Q: The target is a DUF4404 family protein from Actinomadura geliboluensis: MVENFNFHGQTTFINRPVDTVIQDFQNTHSALAGQEHLAELLRLVLSSADLPDEDKEEAANVIQGVAVDLDRAEPDQAAAKTKLEMLRTGLAQAADIAGPASTILASILGALGA

The starting antibody Fv, numbered sequentially along its heavy (H:) and light (L:) chains, is: VH: QVQLQESGPGLVKPSETLSLTCTVSGGSVSSGFFSWGWIRQPPGKGLEWIGSIFSGEEPNYNPSLKSRVTISVDTSKNQFSLKMNSMTAADTAVYYCARGKYYIDPKTGELTGVYFQYWGQGTLVTVSS VL: QSALTQPPSVSGAPGQRVAISCTGSSANIGAGNAVHWYQQLPRTAPKLLIYGNSNRPSGVPDRFSGSQSGTSASLVITGLQPEDEADYFCQSSEDGIKIKVFGTGTKVTVL

Predicted complex (target, then binder):
């Protein structure tokens, strides 16, 4: 089943087991170089105690968008970088994950600019 | 469900400072994924954006109002606030607080806007001696 | 700062089609910035009707549709109902997405 939800605030990630969501993400993006960093970030987001459910869903959607941008036949690095900056700003207020998330985001951004 | 409630004086004298507060419930004002905005509407007229803030960021203001507007966030009370100096009769309006959300263009992947999902009920502020 | 220009009013009979234009410039809609639409019933707060040019939030009937071309946008209401009598505002952005700009507003009257 392809993902066919709209972006009207339907919950797609937070009502599913985290390990299942991560496995589905990794299967979908198995050929994407560096997808393990996005999967790690997705796990941090979904497991956070400090992020409210609506913030988790928004962050997860943005992470998926990064993967889609980078997994295109011609990767859209500009679009991906825009979304990565949204994540940097949006996750900075979640005390339990802000440090680890910043480290992962820096690694992803470095790989894009290296 | 996120709800927003404006509070503050309904009457302000000319040249004085308006101070309004928006109390957020069912969500957190400290969320980094949503913006917190103030919009006003003079009686019988249209909507005018005053300014918005993402928590932890510098606010953005309507350039025509920027010199006399301050928006701030109080995470301890789950509130955000508007101060507007040097009020005149032209500032008489219904003042709304609202929560904004990014829009990403699915064709280009770029941020192309912010739209206001949830609005307070509004509070009338009259500027009169 | 400029506003987006809308007709002051439009009207239609029940069941008819009405369209509301939202005219911007190269600084806003023409820069590729999305258009959002709000419905404001008498003496109530605005309510999100359309976002991102053409997307309907949950609960908005499909008789409301939005489109964008060039420096302008349009909201179309088909099958006009008496409860659609309201003010309608478009909104976009300038200076990237930092500055929000509303339209002048359109009163829809159902005859």

A: All structures and binding effects discussed here are predictions, not measurements.

Q: H:Tyr102 rests against target Met86, while L:Lys100 has no stable target contact. Does H:Tyr102→Phe with L:Lys100→Gln make a better binder?

A: No, predicted binding is about the same, so the starting design remains the baseline. H:Phe102 still meets Met86, suggesting the hydroxyl is dispensable, though H:Ile104 loses contact with target Lys83.

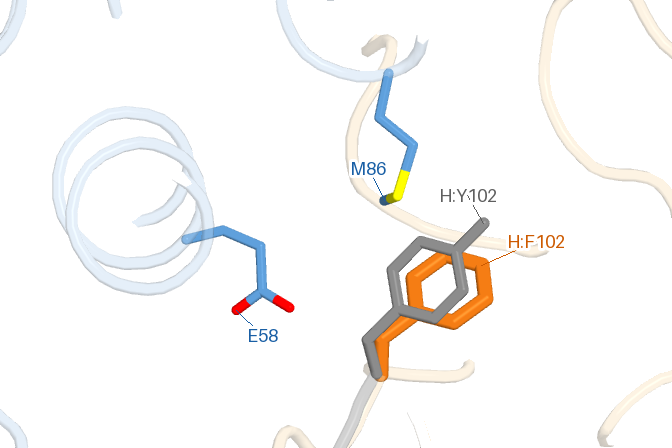
H:Tyr102→Phe, with the old binder overlaid on the new pose, the old side chain gray, the new one orange, and target Glu58 and Met86 blue. Each close-up shows one of several predicted models, with close polar atoms joined by dashes; the text counts only contacts that most of the models share.

Q: What's the verdict on H:Lys107→Arg with L:Lys100→Arg? Neither lysine consistently touches the target.

A: Favourable: predicted binding improves, and this mutant becomes the baseline. Neither arginine makes a lasting contact either, so the contacts don't explain the gain.

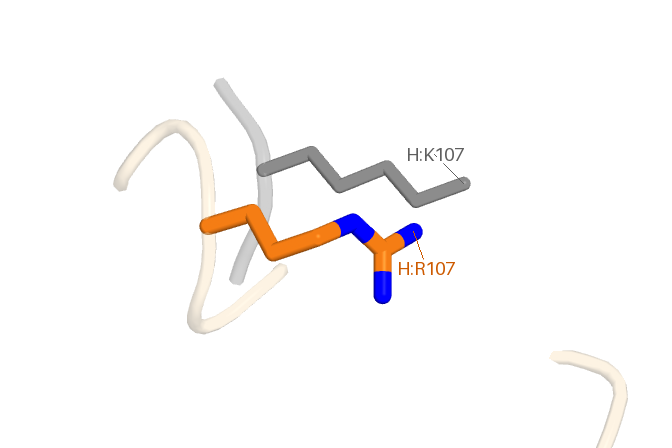
H:Lys107→Arg, with the old binder overlaid on the new pose and no target residue near enough to draw.

Q: H:Phe33, in CDR-H1, nestles among Asp55, Glu58, Ala59, Leu87, Gly90 and Leu91 on the target's helices; L:Arg56 has no regular partner. Briefly, H:Phe33→Tyr plus L:Arg56→Gln and binding?

A: They are predicted to impair it severely. H:Tyr33 gains Val62 but loses Asp55 and Leu91, and a new hydrogen bond from H:Tyr118 to target Glu54 doesn't compensate. The hydroxyl may fit poorly in this partly hydrophobic patch, though L:Gln56, also without a partner, could contribute.

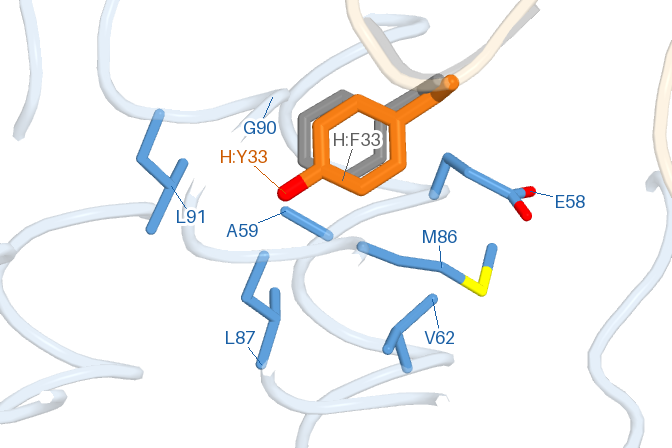
H:Phe33→Tyr among target Glu58, Ala59, Val62, Met86, Leu87, Gly90 and Leu91.

Q: What happens to binding with H:Tyr102→Arg and L:Ser93→Asp? The tyrosine lies on target Met86, and the serine makes no stable contact.

A: It is predicted to go up, and both mutations join the baseline. H:Arg102 keeps the Met86 contact, and H:Glu110 no longer sits close to the like-charged target Asp76. That relief may help, as may a positive side chain near an acidic surface, but neither mutation can be credited alone.

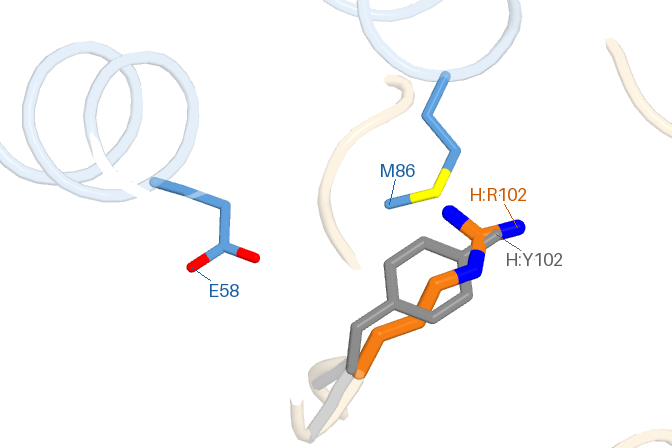
H:Tyr102→Arg beside target Glu58 and Met86.

Q: H:Phe34 leans on target Glu54, and H:Arg102 on Met86. H:Phe34→Thr with H:Arg102→Ala: keep or toss?

A: Toss; computed binding is far worse. The antibody cannot be placed reliably, so its contacts are unknown. Shrinking two interface side chains at once plausibly removes too much packing.

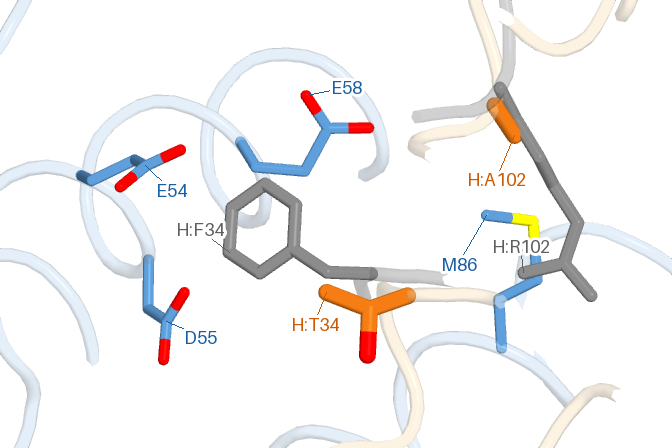
H:Phe34→Thr and H:Arg102→Ala with target Glu54, Asp55, Glu58 and Met86.

Q: Does H:Phe33→Tyr with H:Thr108→Asn improve the binder? The phenylalanine occupies its helical patch, and the threonine has a backbone hydrogen bond to target Arg72.

A: No, it is predicted to be worse. H:Asn108 preserves the backbone bond, but H:Tyr33 loses target Leu87 and Leu91. Both mutants with this tyrosine give up leucine packing, which suggests the patch prefers a ring without a polar tip.

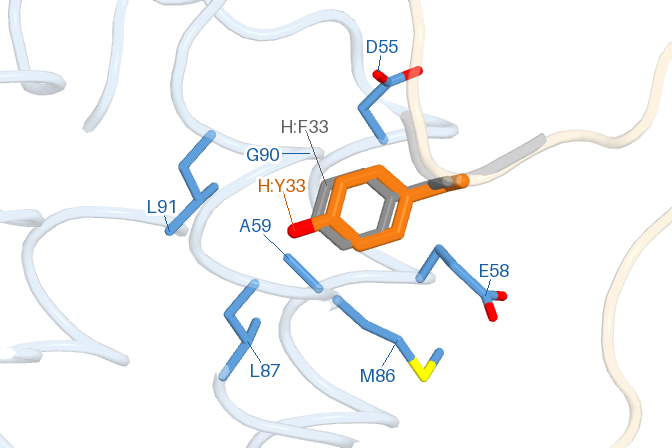
H:Phe33→Tyr among target Asp55, Glu58, Ala59, Met86, Leu87, Gly90 and Leu91.

Q: In CDR-H3, H:Lys101 forms a salt bridge with target Glu58, next to H:Arg102 on Met86. What's the verdict on H:Lys101→Tyr with H:Arg102→Met?

A: Unfavourable, with weaker predicted binding. H:Tyr101 hydrogen-bonds to target Glu54, H:Tyr118 also meets Glu54, and H:Met102 stays on Met86. These contacts probably cannot make up for losing the salt bridge and two positive charges beside an acidic helix.

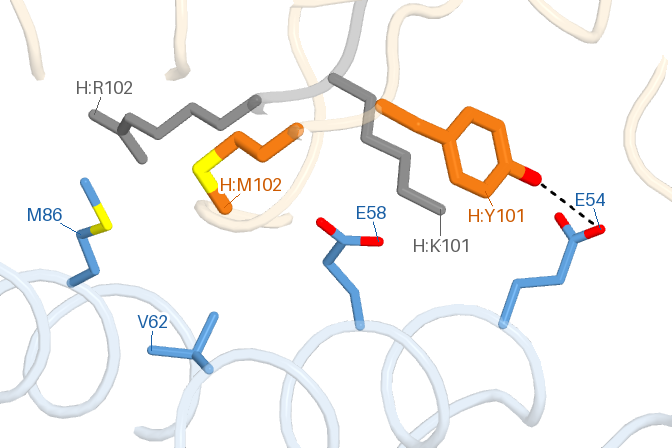
H:Lys101→Tyr and H:Arg102→Met with target Glu54, Glu58, Val62 and Met86.

Q: H:Arg102 contacts target Met86, whereas H:Arg107 only grazes Val68. In short, what do H:Arg102→Asn and H:Arg107→Glu do to binding?

A: They impair it in the model. H:Asn102 only brushes Glu58 and Met86, while H:Glu107 still grazes Val68. Reduced packing is a likely cause, and the loop's loss of positive charge may add to it.

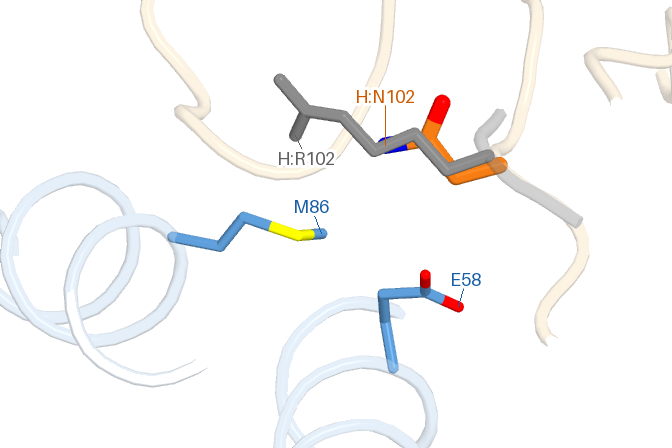
H:Arg102→Asn beside target Glu58 and Met86.

Q: What happens to binding when H:Arg107→Glu comes with H:Phe34→Tyr instead? The old residues skim target Val68 and rest on Glu54, respectively.

A: It is expected to stay put, so the baseline stands. H:Tyr34 keeps Glu54 and adds packing and a hydrogen bond with Asp55, H:Ser30 settles against target Gln93, and H:Glu107 remains peripheral. Either both mutations matter little, or the added contacts offset the charge reversal.

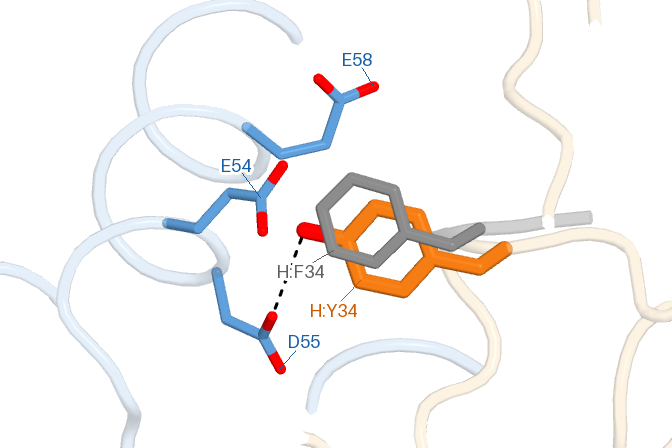
H:Phe34→Tyr beside target Glu54, Asp55 and Glu58.

Q: H:Ser31 hydrogen-bonds to target Asp55, and H:Arg102 sits on Met86. H:Ser31→Asn with H:Arg102→Leu: keep or toss?

A: Toss; predicted binding falls sharply, although both replacements retain those contacts. H:Phe33 loses Asp55, while H:Lys101 gains a salt bridge to target Glu54 and H:Ile104 reaches Asn61. Losing the arginine's charge may matter, but the contacts don't account for so large a drop.

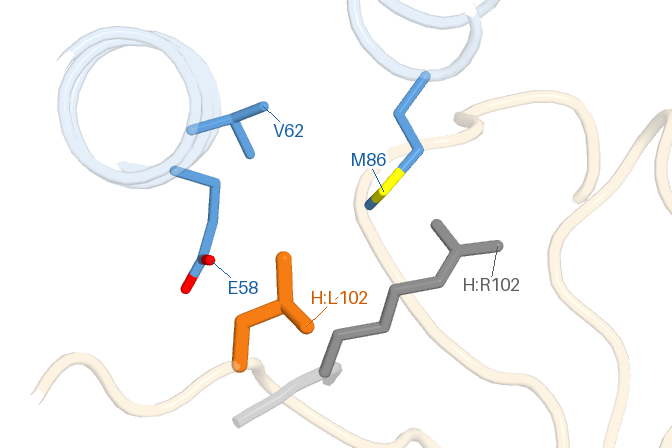
H:Arg102→Leu near target Glu58, Val62 and Met86.

Q: Does H:Ser31→Ala with H:Phe33→Ile make a better binder? The serine bonds to target Asp55, and the ring spans the patch from Asp55 to Leu91.

A: No, a far worse one by prediction, with no dependable binding arrangement. Alanine lacks the hydroxyl, and branched isoleucine probably cannot fill the space of a flat ring, but their effects can't be separated.

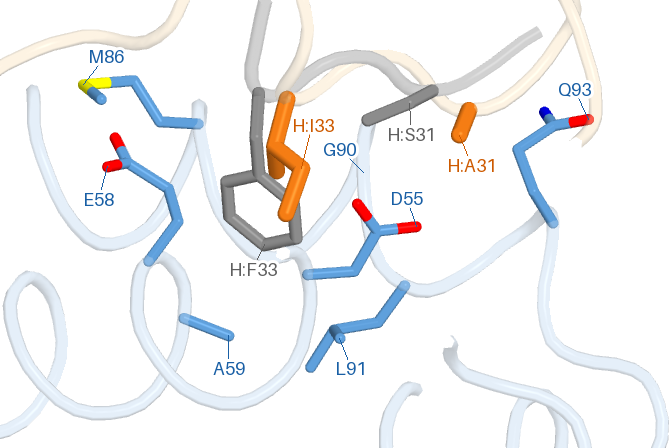
H:Ser31→Ala and H:Phe33→Ile with target Asp55, Glu58, Ala59, Met86, Gly90, Leu91 and Gln93.

Q: What's the verdict on H:Ser31→Lys with H:Leu111→Tyr, where the serine partners target Asp55 and the leucine touches Met86?

A: Unfavourable: modelled binding weakens. The antibody shifts, and H:Lys31 leaves Asp55 for target Ala92 and Gln93, making a backbone hydrogen bond to the latter. H:Tyr111 stays on Met86. Lysine may be too long for the serine's place, despite a charge that complements Asp55, though the bulkier tyrosine could also drive the shift.

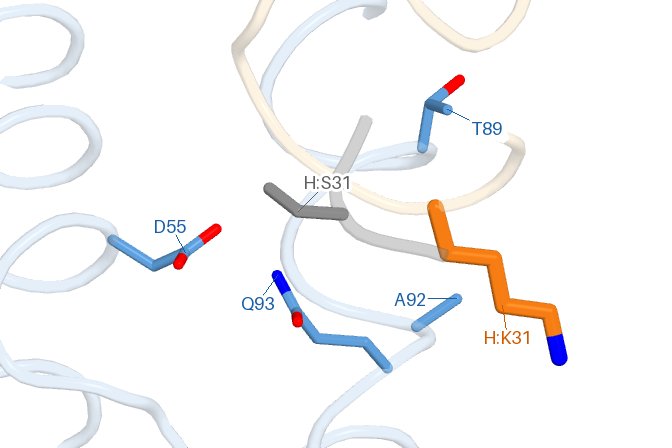
H:Ser31→Lys with target Asp55, Thr89, Ala92 and Gln93.

Q: H:Gly32 lightly brushes target Thr89, Gly90 and Gln93, and H:Arg102 lies against Met86. Briefly, H:Gly32→Lys plus H:Arg102→Phe and binding?

A: They reduce predicted binding. H:Lys32 presses against Thr89, and H:Phe102 holds Met86. A long side chain may be awkward where glycine approaches the helix, or the arginine's charge may be missed; the contacts don't settle it.

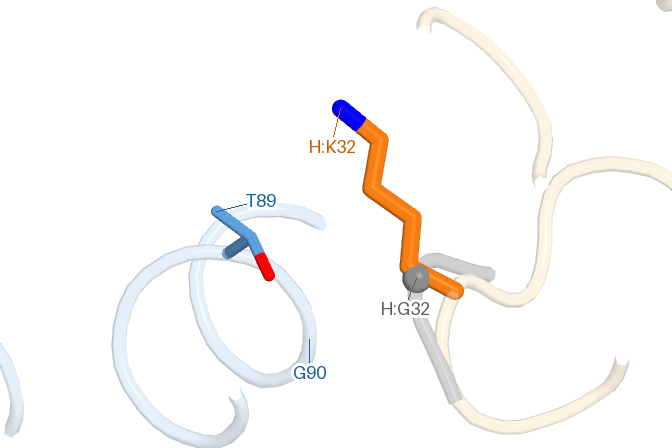
H:Gly32→Lys beside target Thr89 and Gly90.

Q: H:Ser30 hardly reaches target Gln93, and H:Arg107 just skims Val68. What happens to binding with H:Ser30→Asn and H:Arg107→Glu?

A: It is predicted to stay about level, leaving the baseline unchanged. Both replacements keep the same faint contacts, suggesting these edge positions are tolerant.

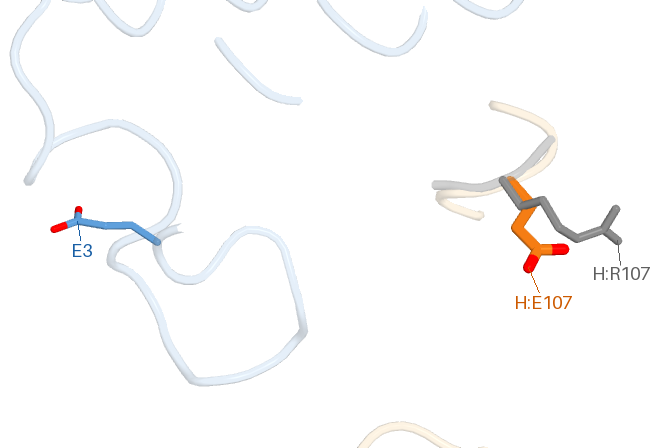
H:Arg107→Glu with target Glu3.

Q: Which design is best overall?

A: The one carrying H:Tyr102→Arg, H:Lys107→Arg, L:Ser93→Asp and L:Lys100→Arg. It is predicted to bind better than the start, with moderate confidence in its interface. Its sequence is: VH: QVQLQESGPGLVKPSETLSLTCTVSGGSVSSGFFSWGWIRQPPGKGLEWIGSIFSGEEPNYNPSLKSRVTISVDTSKNQFSLKMNSMTAADTAVYYCARGKRYIDPRTGELTGVYFQYWGQGTLVTVSS VL: QSALTQPPSVSGAPGQRVAISCTGSSANIGAGNAVHWYQQLPRTAPKLLIYGNSNRPSGVPDRFSGSQSGTSASLVITGLQPEDEADYFCQSDEDGIKIRVFGTGTKVTVL

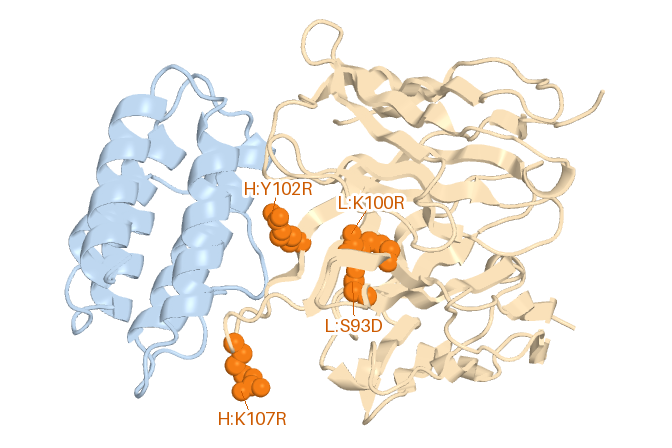
The final complex, with the target pale blue, the binder pale orange and side chains that differ from the start as orange spheres.

Q: What does this target want from a binder?

A: The predictions favour an interface carried by CDR-H1 and CDR-H3, although paired mutations make each position's preference an inference. In CDR-H1, they favour a nonpolar aromatic ring at H:Phe33 against target Ala59, Leu87, Gly90 and Leu91, a small hydrogen-bond donor at H:Ser31 for Asp55, and an aromatic residue at H:Phe34 against Glu54.

In CDR-H3, they favour positive charge, with H:Arg99 and H:Lys101 pairing with target Glu54 and Glu58, and a long side chain on Met86, where H:Arg102 appears in the best design. H:Ile104 adds packing on target Val62 and Lys83, and H:Leu111 on Met86, while H:Thr108 and H:Gly109 make backbone hydrogen bonds to Arg72 and Lys83.

They disfavour tyrosine or isoleucine in place of H:Phe33, lysine at H:Ser31 or H:Gly32, shrinking the central side chains, and removing the charges of H:Lys101 and H:Arg102.